Client: An arginine stands beside a patch of valine, leucine and isoleucine on my target, a bacterial repeat domain-containing protein from Cellulophaga. What does such a site want?

The target sequence: MKKIAFILFLSFLSINVFPNTNINTVSSGVFDDFALTITATNGAVLKLIGNEETDQNSFQSGEVVRLVTRPAVGYKFSHWTGDVSGNRLIADVVMTGNKTVTAVFEKDY

The starting 70-residue minibinder: MKVTAYVEPDPGSGGNILFVEVEDDDGKKKYYQVEFATRRPFTEEQKRRLAERIIAEGENLEIPDPELLQ

In silico complex, binder last:
């Protein structure tokens, strides 16, 4: 079952609306949901919209998702791989398409 | 209201990040992060004052030197 597109974030369903029919004046960006796939072992990644945690795995085009690293006990953050790179403890992801991100944690001796 | 604040060295920037977690009486949580250029340790009083200012002023707060806090 699908929600009307003007109900933007009331819920994310497993079925998203894509404007795919003869309406060339409808921007696909407003109704597109992009998947954010996060992989972390020996730690976790918190997803924030603004200053609140979200459980969402799909986001509208142009949404900014802040990723905050949470190493497990005895581990430290090493670096990001995938659609985010570097070794900053936080990263802002602008959802311009489907994103795949891995947070790498290593043993903290 | 419950406030947790901690500082982590940020290898990517070479400074520190202050992480603040705020939980209201209904259990709703808010999260803030403030980046600092210095790696100098923060006292517990400095962390407390920073957390209070972040809650009051929001995520746009810039604090270049924790020794400037009262």
């Amino acid at each position: 079952m699908k929600k009307i597109a003007f109900i933007l974030f009331l819920s994310f369903l497993s079925i998203n609306v894509f404007p795919n029919t003869n309406i060339n004046t409808v921007s696909s960006g407003v109704f597109d949901d992009f998947a954010l796939t996060i992989t972390a072992t020996n730690g976790a990644v918190l997803k924030l919209i603004g200053n609140e945690e979200t459980d969402q795995n799909s986001f509208q085009s142009g949404e900014v998702v802040r990723l905050v690293t949470r190493p497990a006990v005895g581990y430290k953050f090493s670096h990001w791989t995938g659609d985010v790179s570097g070794n900053r403890l936080i990263a802002d992801v602008v959802m311009t398409g489907n994103k795949t991100v891995t947070a790498v944690f290593e043993k903290d001796y | 209201m419950k406030v947790t604040a901690y500082v982590e060295p940020d290898p990517g920037s070479g400074g520190n990040i202050l992480f603040v977690e705020v939980e209201d009486d209904d259990g709703k949580k808010k999260y803030y992060q403030v980046e600092f250029a210095t790696r100098r340790p923060f006292t517990e009083e400095q962390k407390r004052r920073l957390a209070e200012r972040i809650i009051a002023e929001g995520e746009n707060l810039e604090i270049p030197d924790p020794e400037l806090l009262q």

Consultant: Every verdict on binding here comes from a prediction, as does every structure; nothing is measured. Each round makes substitutions in the parent sequence, the best binder so far.

Client: Binder D10 touches target R88 and L89, while Q33 hydrogen-bonds to target R66 and meets V68 and I90. Do D10→I and Q33→Y hold the target more firmly?

Consultant: No, far less firmly in the prediction. No reliable bound arrangement emerges. Losing the original polar contacts may be responsible, but the substitutions can't be separated.

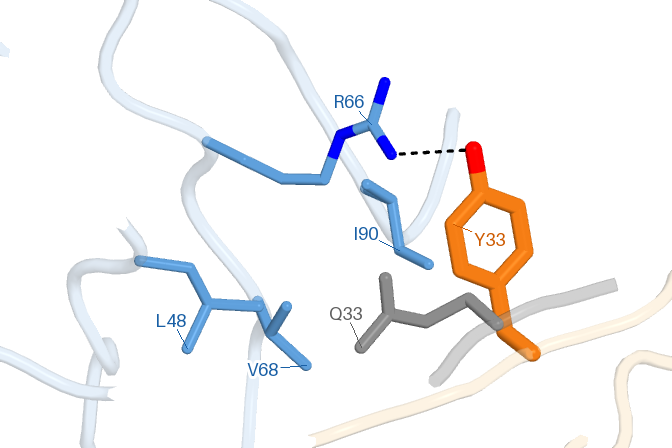
Q33→Y near target L48, R66, V68 and I90, with the old side chain gray, the new one orange and target residues blue. Only one of the repeated predictions is pictured each time, with dashes for its possible hydrogen bonds; the description keeps to bonds found in a majority of the models.

Client: Binder P11 rests on target N87 and L89; E21 and K28 form salt bridges with target R70 and E52. True or false: P11→L, E21→S and K28→R leave binding about equal?

Consultant: False; predicted binding is worse. Leucine keeps only N87, serine loses R70, and arginine just grazes E52. The lost charge pairs plausibly contribute.

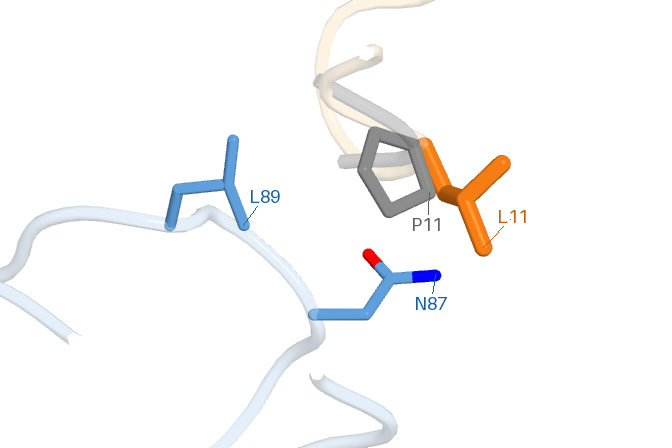
P11→L beside target N87 and L89.

Client: Binder Y31 lies against target L46, L48 and E53 and pairs backbones with N51; E35 meets target R88 and I90. How do Y31→Q and E35→L change binding?

Consultant: They sharply erode predicted binding, leaving the binder's placement uncertain. Giving up an aromatic surface and a salt bridge together may be too costly.

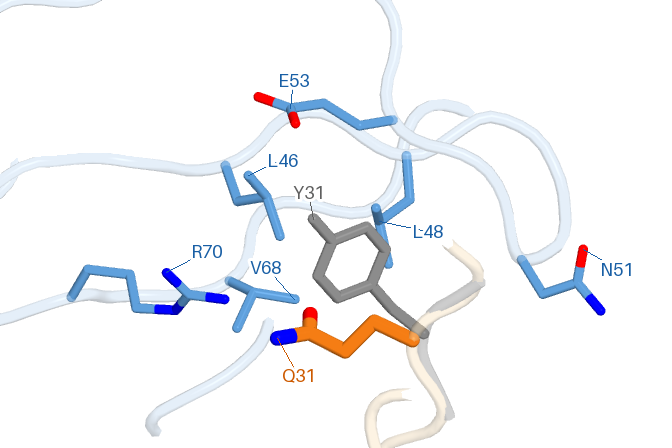
Y31→Q, overlaid on the parent's pose, with target L46, L48, N51, E53, V68 and R70.

Client: Binder F19 covers target V68, L89 and I90, and E21 pairs with target R70. Would skipping F19→I with E21→W mean missing a better binder?

Consultant: No, predicted binding declines. Isoleucine hardly reaches V68 and L89, while tryptophan settles on target L46, L48, E53 and V68 as the binder shifts. That new packing apparently cannot replace what is lost.

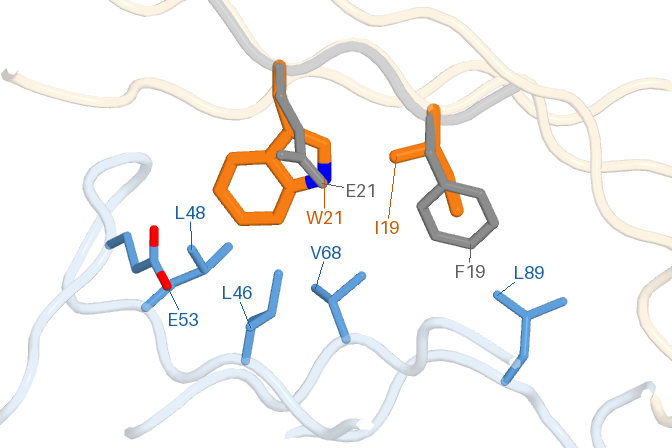
E21→W and F19→I with target L46, L48, E53, V68 and L89, the old binder overlaid on the new pose.

Client: Take F19→A, at that same hydrophobic patch, with E59→Q, where the glutamate brushes target G50. Is the grip firmer?

Consultant: No, it is predicted to be far weaker. Neither new residue keeps steady contact. Alanine is probably too short to cover the patch, though it isn't tested alone.

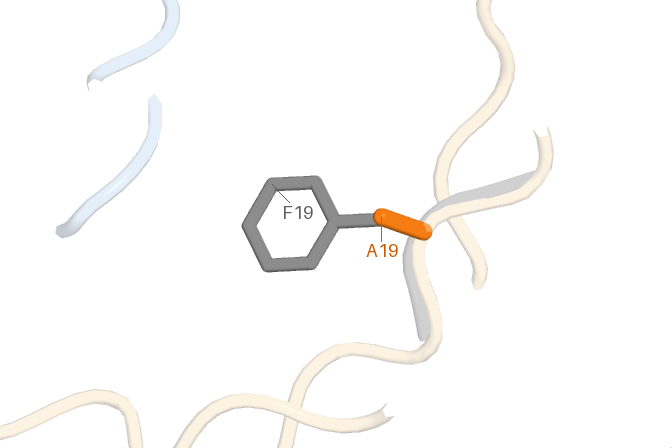
F19→A, the old binder overlaid on the new pose, with no target residue near enough to draw.

Client: Binder Y32 hydrogen-bonds to target N51, and E35 pairs with target R88. I claim Y32→M with E35→D binds about equally. True?

Consultant: False; it is modelled to bind worse. Aspartate keeps the R88 bridge but leaves target I90, and methionine loses N51. Binder E21 also loses its salt bridge, so several small losses may add up.

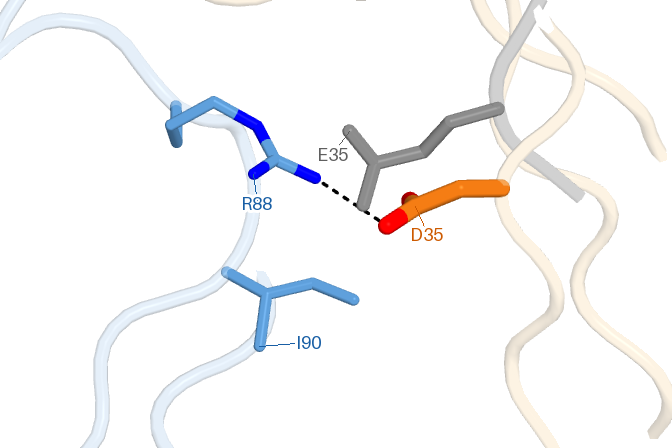
E35→D beside target R88 and I90.

Client: What do Y31→R and E59→L do? The tyrosine sits on target L46, L48 and E53; the glutamate skims target G50.

Consultant: They greatly weaken predicted binding. Arginine retains those contacts and bridges to E53, but approaches target R70, which loses its bridge to binder E21. Repulsion between the arginines is a plausible cause.

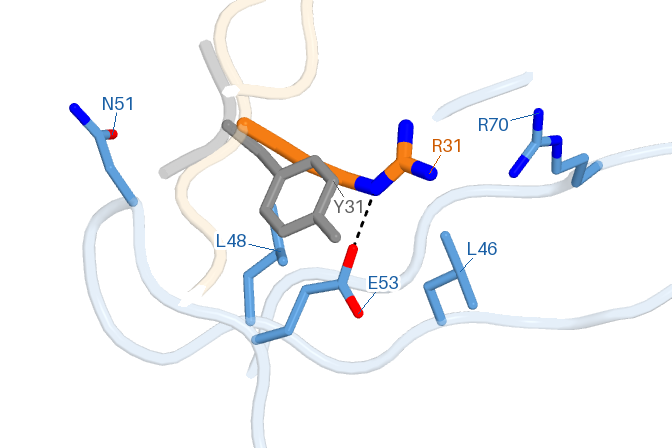
Y31→R among target L46, L48, N51, E53 and R70.

Client: Binder E21 pairs with target R70, K30 touches target N51, and Y31 covers the two leucines. Would skipping E21→D, K30→F and Y31→V cost me a better binder?

Consultant: Yes, it is predicted to bind better and becomes the parent sequence. Aspartate keeps the R70 bridge, phenylalanine spans target N51 and E52, and valine retains target L48 and the N51 backbone bond. Binder K29 gains a backbone bond to target E53, although K28 loses its salt bridge. Valine and phenylalanine suit strands, so improved strand pairing may explain the shared gain.

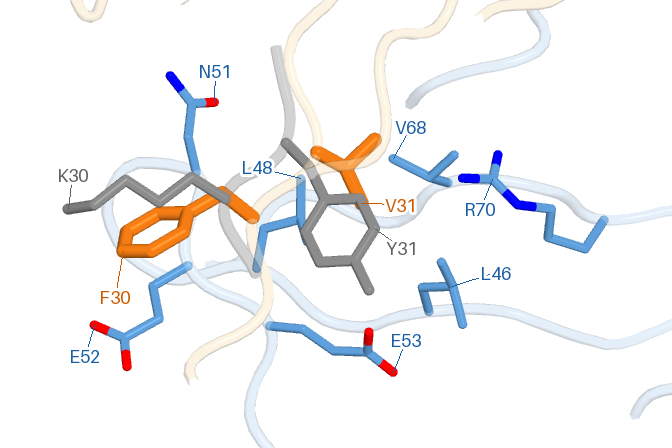
Y31→V and K30→F with target L46, L48, N51, E52, E53, V68 and R70.

Client: Binder P9 grazes target L89, P11 meets target N87 and L89, and F30 spans target N51 and E52. Do P9→V, P11→Y and F30→R tighten binding?

Consultant: No, predicted binding is far looser. Valine and tyrosine both touch L89, arginine keeps only N51, and the binder shifts. Replacing two prolines may relax a loop that needs its shape.

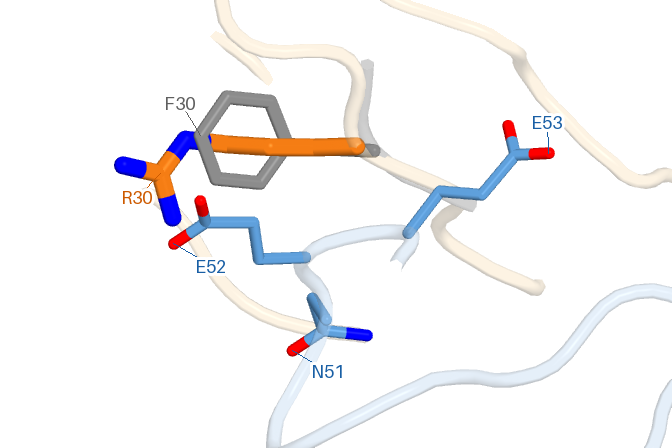
F30→R beside target N51, E52 and E53.

Client: Binder Y6 and N60 hydrogen-bond to target R70 and N51, respectively. True or false: Y6→N with N60→Y binds much like the parent sequence?

Consultant: True, as predicted, and the parent sequence stays. Both contacts disappear and the binder moves, suggesting that neither bond is essential.

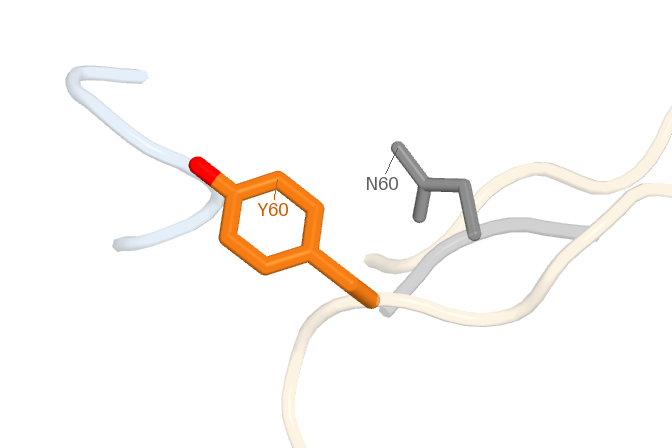
N60→Y, the old binder overlaid on the new pose, with no target residue near enough to draw.

Client: Binder S13 only brushes target R88, and I54, in the helix, has no steady contact. Briefly, what do S13→T and I54→T do?

Consultant: They boost predicted binding, and both enter the parent sequence. Binder T13 now rests against R88, perhaps through its extra methyl group. T54 remains off the interface, though an indirect contribution is possible.

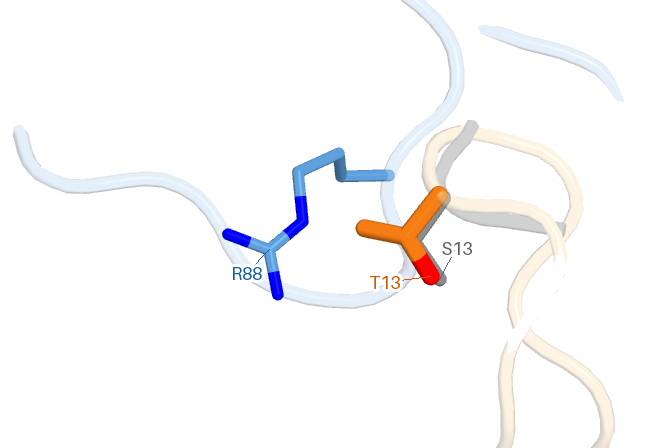
S13→T beside target R88.

Client: Binder F19 covers the hydrophobic patch, and K29 pairs backbones with target E53. If I drop F19→W with K29→Y, do I miss an improvement?

Consultant: No, predicted binding falls steeply, with no dependable placement on the target. Tryptophan may be too bulky for the patch, or tyrosine may disturb the strand pairing.

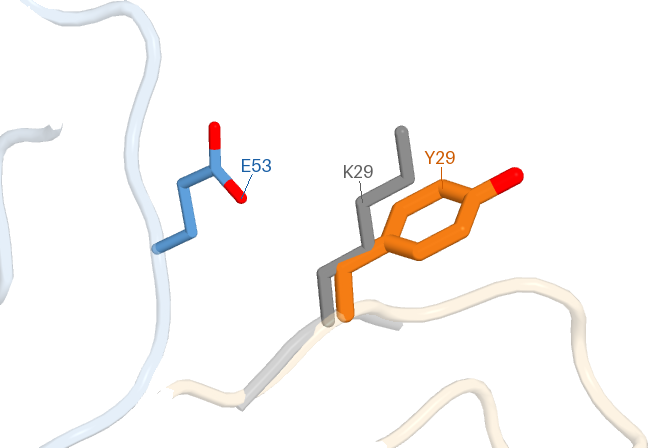
K29→Y, overlaid on the parent's pose, beside target E53.

Client: Binder E8 skims target L89, F19 covers the patch, and F30 touches target N51 and E52. Do E8→F, F19→H and F30→I give a firmer hold?

Consultant: No, the modelled hold is weaker. The new phenylalanine reaches target R70, P71 and L89, and isoleucine keeps both partners. Histidine hydrogen-bonds to R70 but abandons the patch, which probably prefers a nonpolar ring.

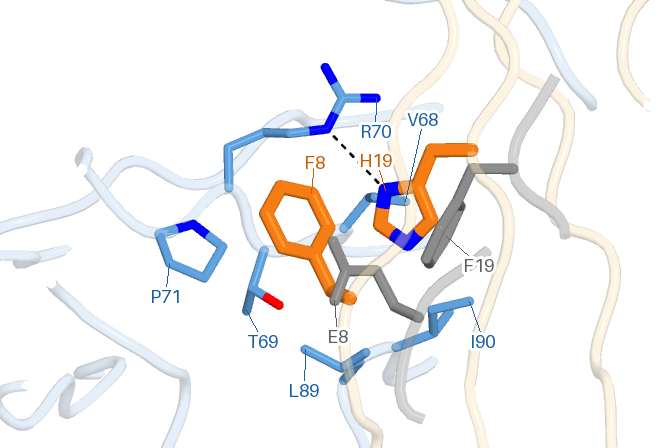
F19→H and E8→F with target V68, T69, R70, P71, L89 and I90.

Client: Binder K28 grazes target E52, and E35 bridges to target R88. Suppose I say K28→V with E35→R makes no difference?

Consultant: The prediction says otherwise: binding worsens. Valine contacts E52, but arginine puts a positive charge near R88, which also loses its bridge to binder D10. Charge reversal is the likelier cause.

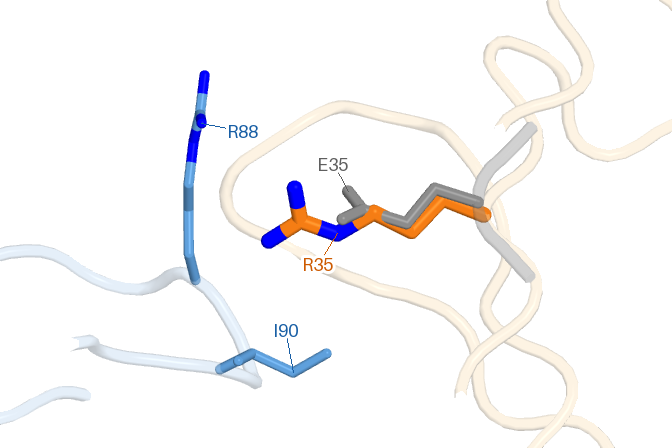
E35→R beside target R88 and I90.

Client: Binder V7 has no steady partner, while F30 lies on target N51 and E52. How do V7→P and F30→R affect binding?

Consultant: They leave predicted binding about as is, so neither carries forward. Proline makes no steady contact, and arginine keeps N51. This suggests that the earlier loss involving F30→R owes more to replacing binder P9 and P11.

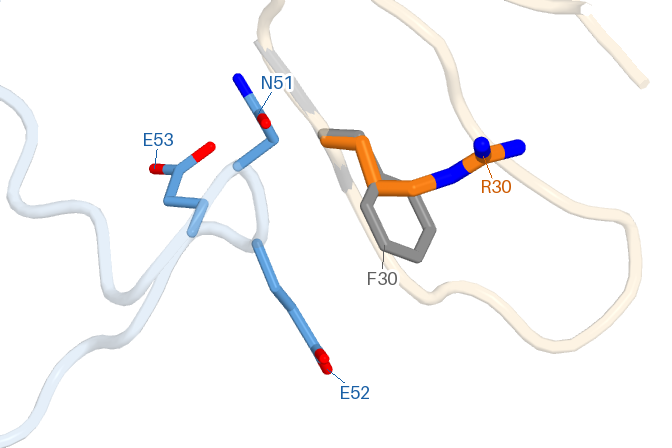
F30→R with target N51, E52 and E53.

Client: Binder P11 touches target N87 and L89, and I17 sits on target L89 and I90. Would omitting P11→Y with I17→E forfeit a better binder?

Consultant: No, computed binding is far worse. Tyrosine only skims target K76 and N87. Glutamate bridges to target R88 and keeps L89, but loses I90, while binder D10 loses its R88 bridge. The variant seems to sacrifice hydrophobic packing merely to exchange salt bridges.

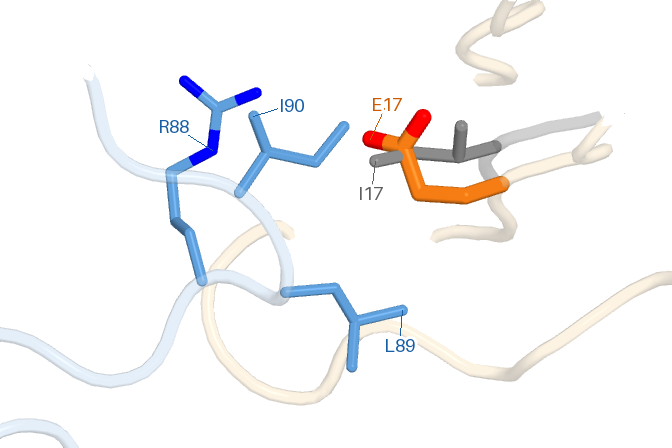
I17→E among target R88, L89 and I90.

Client: Binder Y6 hydrogen-bonds to target R70, and Q33 to target N51 and R66. Is the target held more firmly with Y6→F and Q33→P?

Consultant: No, less firmly, by prediction. Phenylalanine still lies against R70, while proline touches target I90 and loses both of glutamine's bonds. Lacking a backbone NH, proline may also disturb its strand.

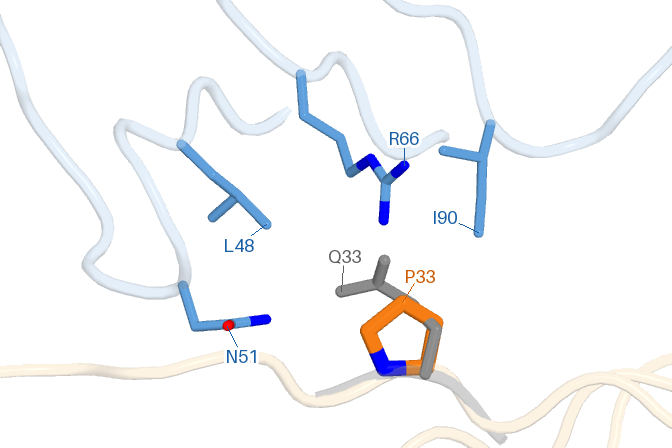
Q33→P near target L48, N51, R66 and I90.

Client: Now Y6→F, again at target R70, comes with A37→P, at a loop position without steady contact. True or false: binding stays about equal?

Consultant: False; predicted binding improves, making this the parent sequence. Binder F6 stays against R70, and F19 now reaches it too. Proline has no steady target contact but may stiffen the loop. Neither earns sole credit, though Q33→P now looks like the previous round's liability.

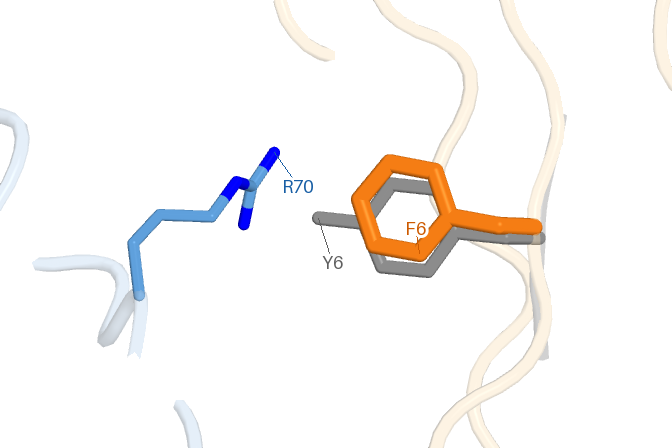
Y6→F beside target R70.

Client: Binder Q33 hydrogen-bonds to target R66, and F36 has no steady partner on the target. What is the effect of Q33→S with F36→L?

Consultant: Predicted binding erodes severely. Serine scarcely reaches target R66 and I90, leucine stays off the interface, and binder N60 loses its bond to target N51. Serine is probably too short, but contacts alone may not explain so large a drop.

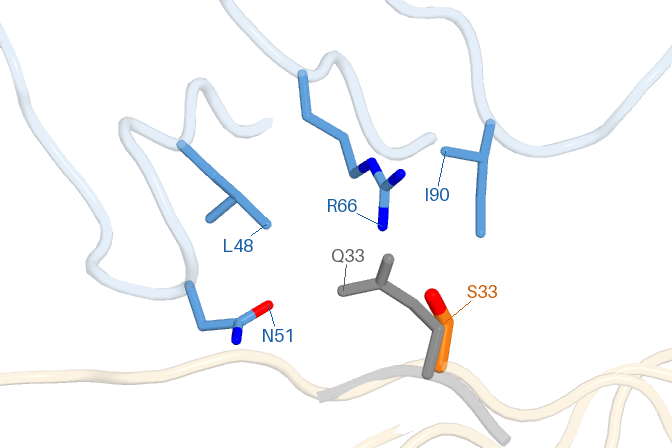
Q33→S near target L48, N51, R66 and I90.

Client: Which design comes out best overall?

Consultant: The one carrying Y6→F, S13→T, E21→D, K30→F, Y31→V, A37→P and I54→T. It is predicted to bind far better than the start, with a confidently modelled interface.

Its sequence: MKVTAFVEPDPGTGGNILFVDVEDDDGKKFVYQVEFPTRRPFTEEQKRRLAERTIAEGENLEIPDPELLQ

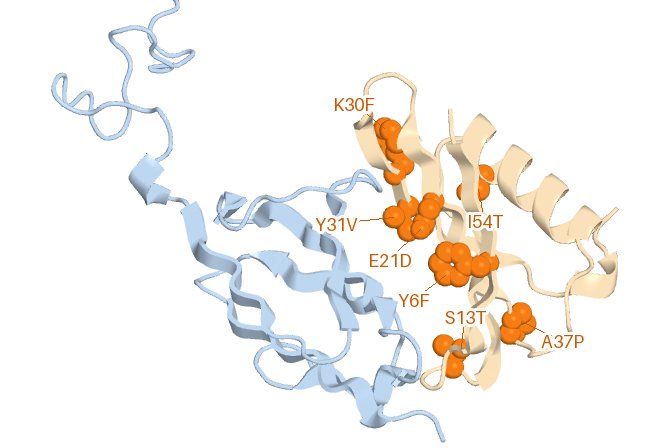
The final complex, with the target pale blue, the binder pale orange and side chains that differ from the start as orange spheres.

Client: So what does this target want from a binder?

Consultant: The predictions favor a hydrophobic center: binder I17 and F19 over target V68, L89 and I90. Around it they favor acids facing arginines, with binder D21 at target R70, and binder D10 and E35 at target R88. Binder Q33 supplies a long polar side chain for target R66.

Along one edge, binder K29 and V31 pair backbones with target E53 and N51, and a compact hydrophobic residue suffices at 31. In the binder's loop, P11, G12 and T13 fit against target N87 through L89. Binder positions 6 and 30 carry phenylalanine but appear more tolerant.

Because the substitutions come in groups, these preferences are inferences. On the binder, the predictions argue against shrinking, enlarging or adding polarity to F19, charging position 17, placing arginine at 31 or 35, and replacing P11 or Q33.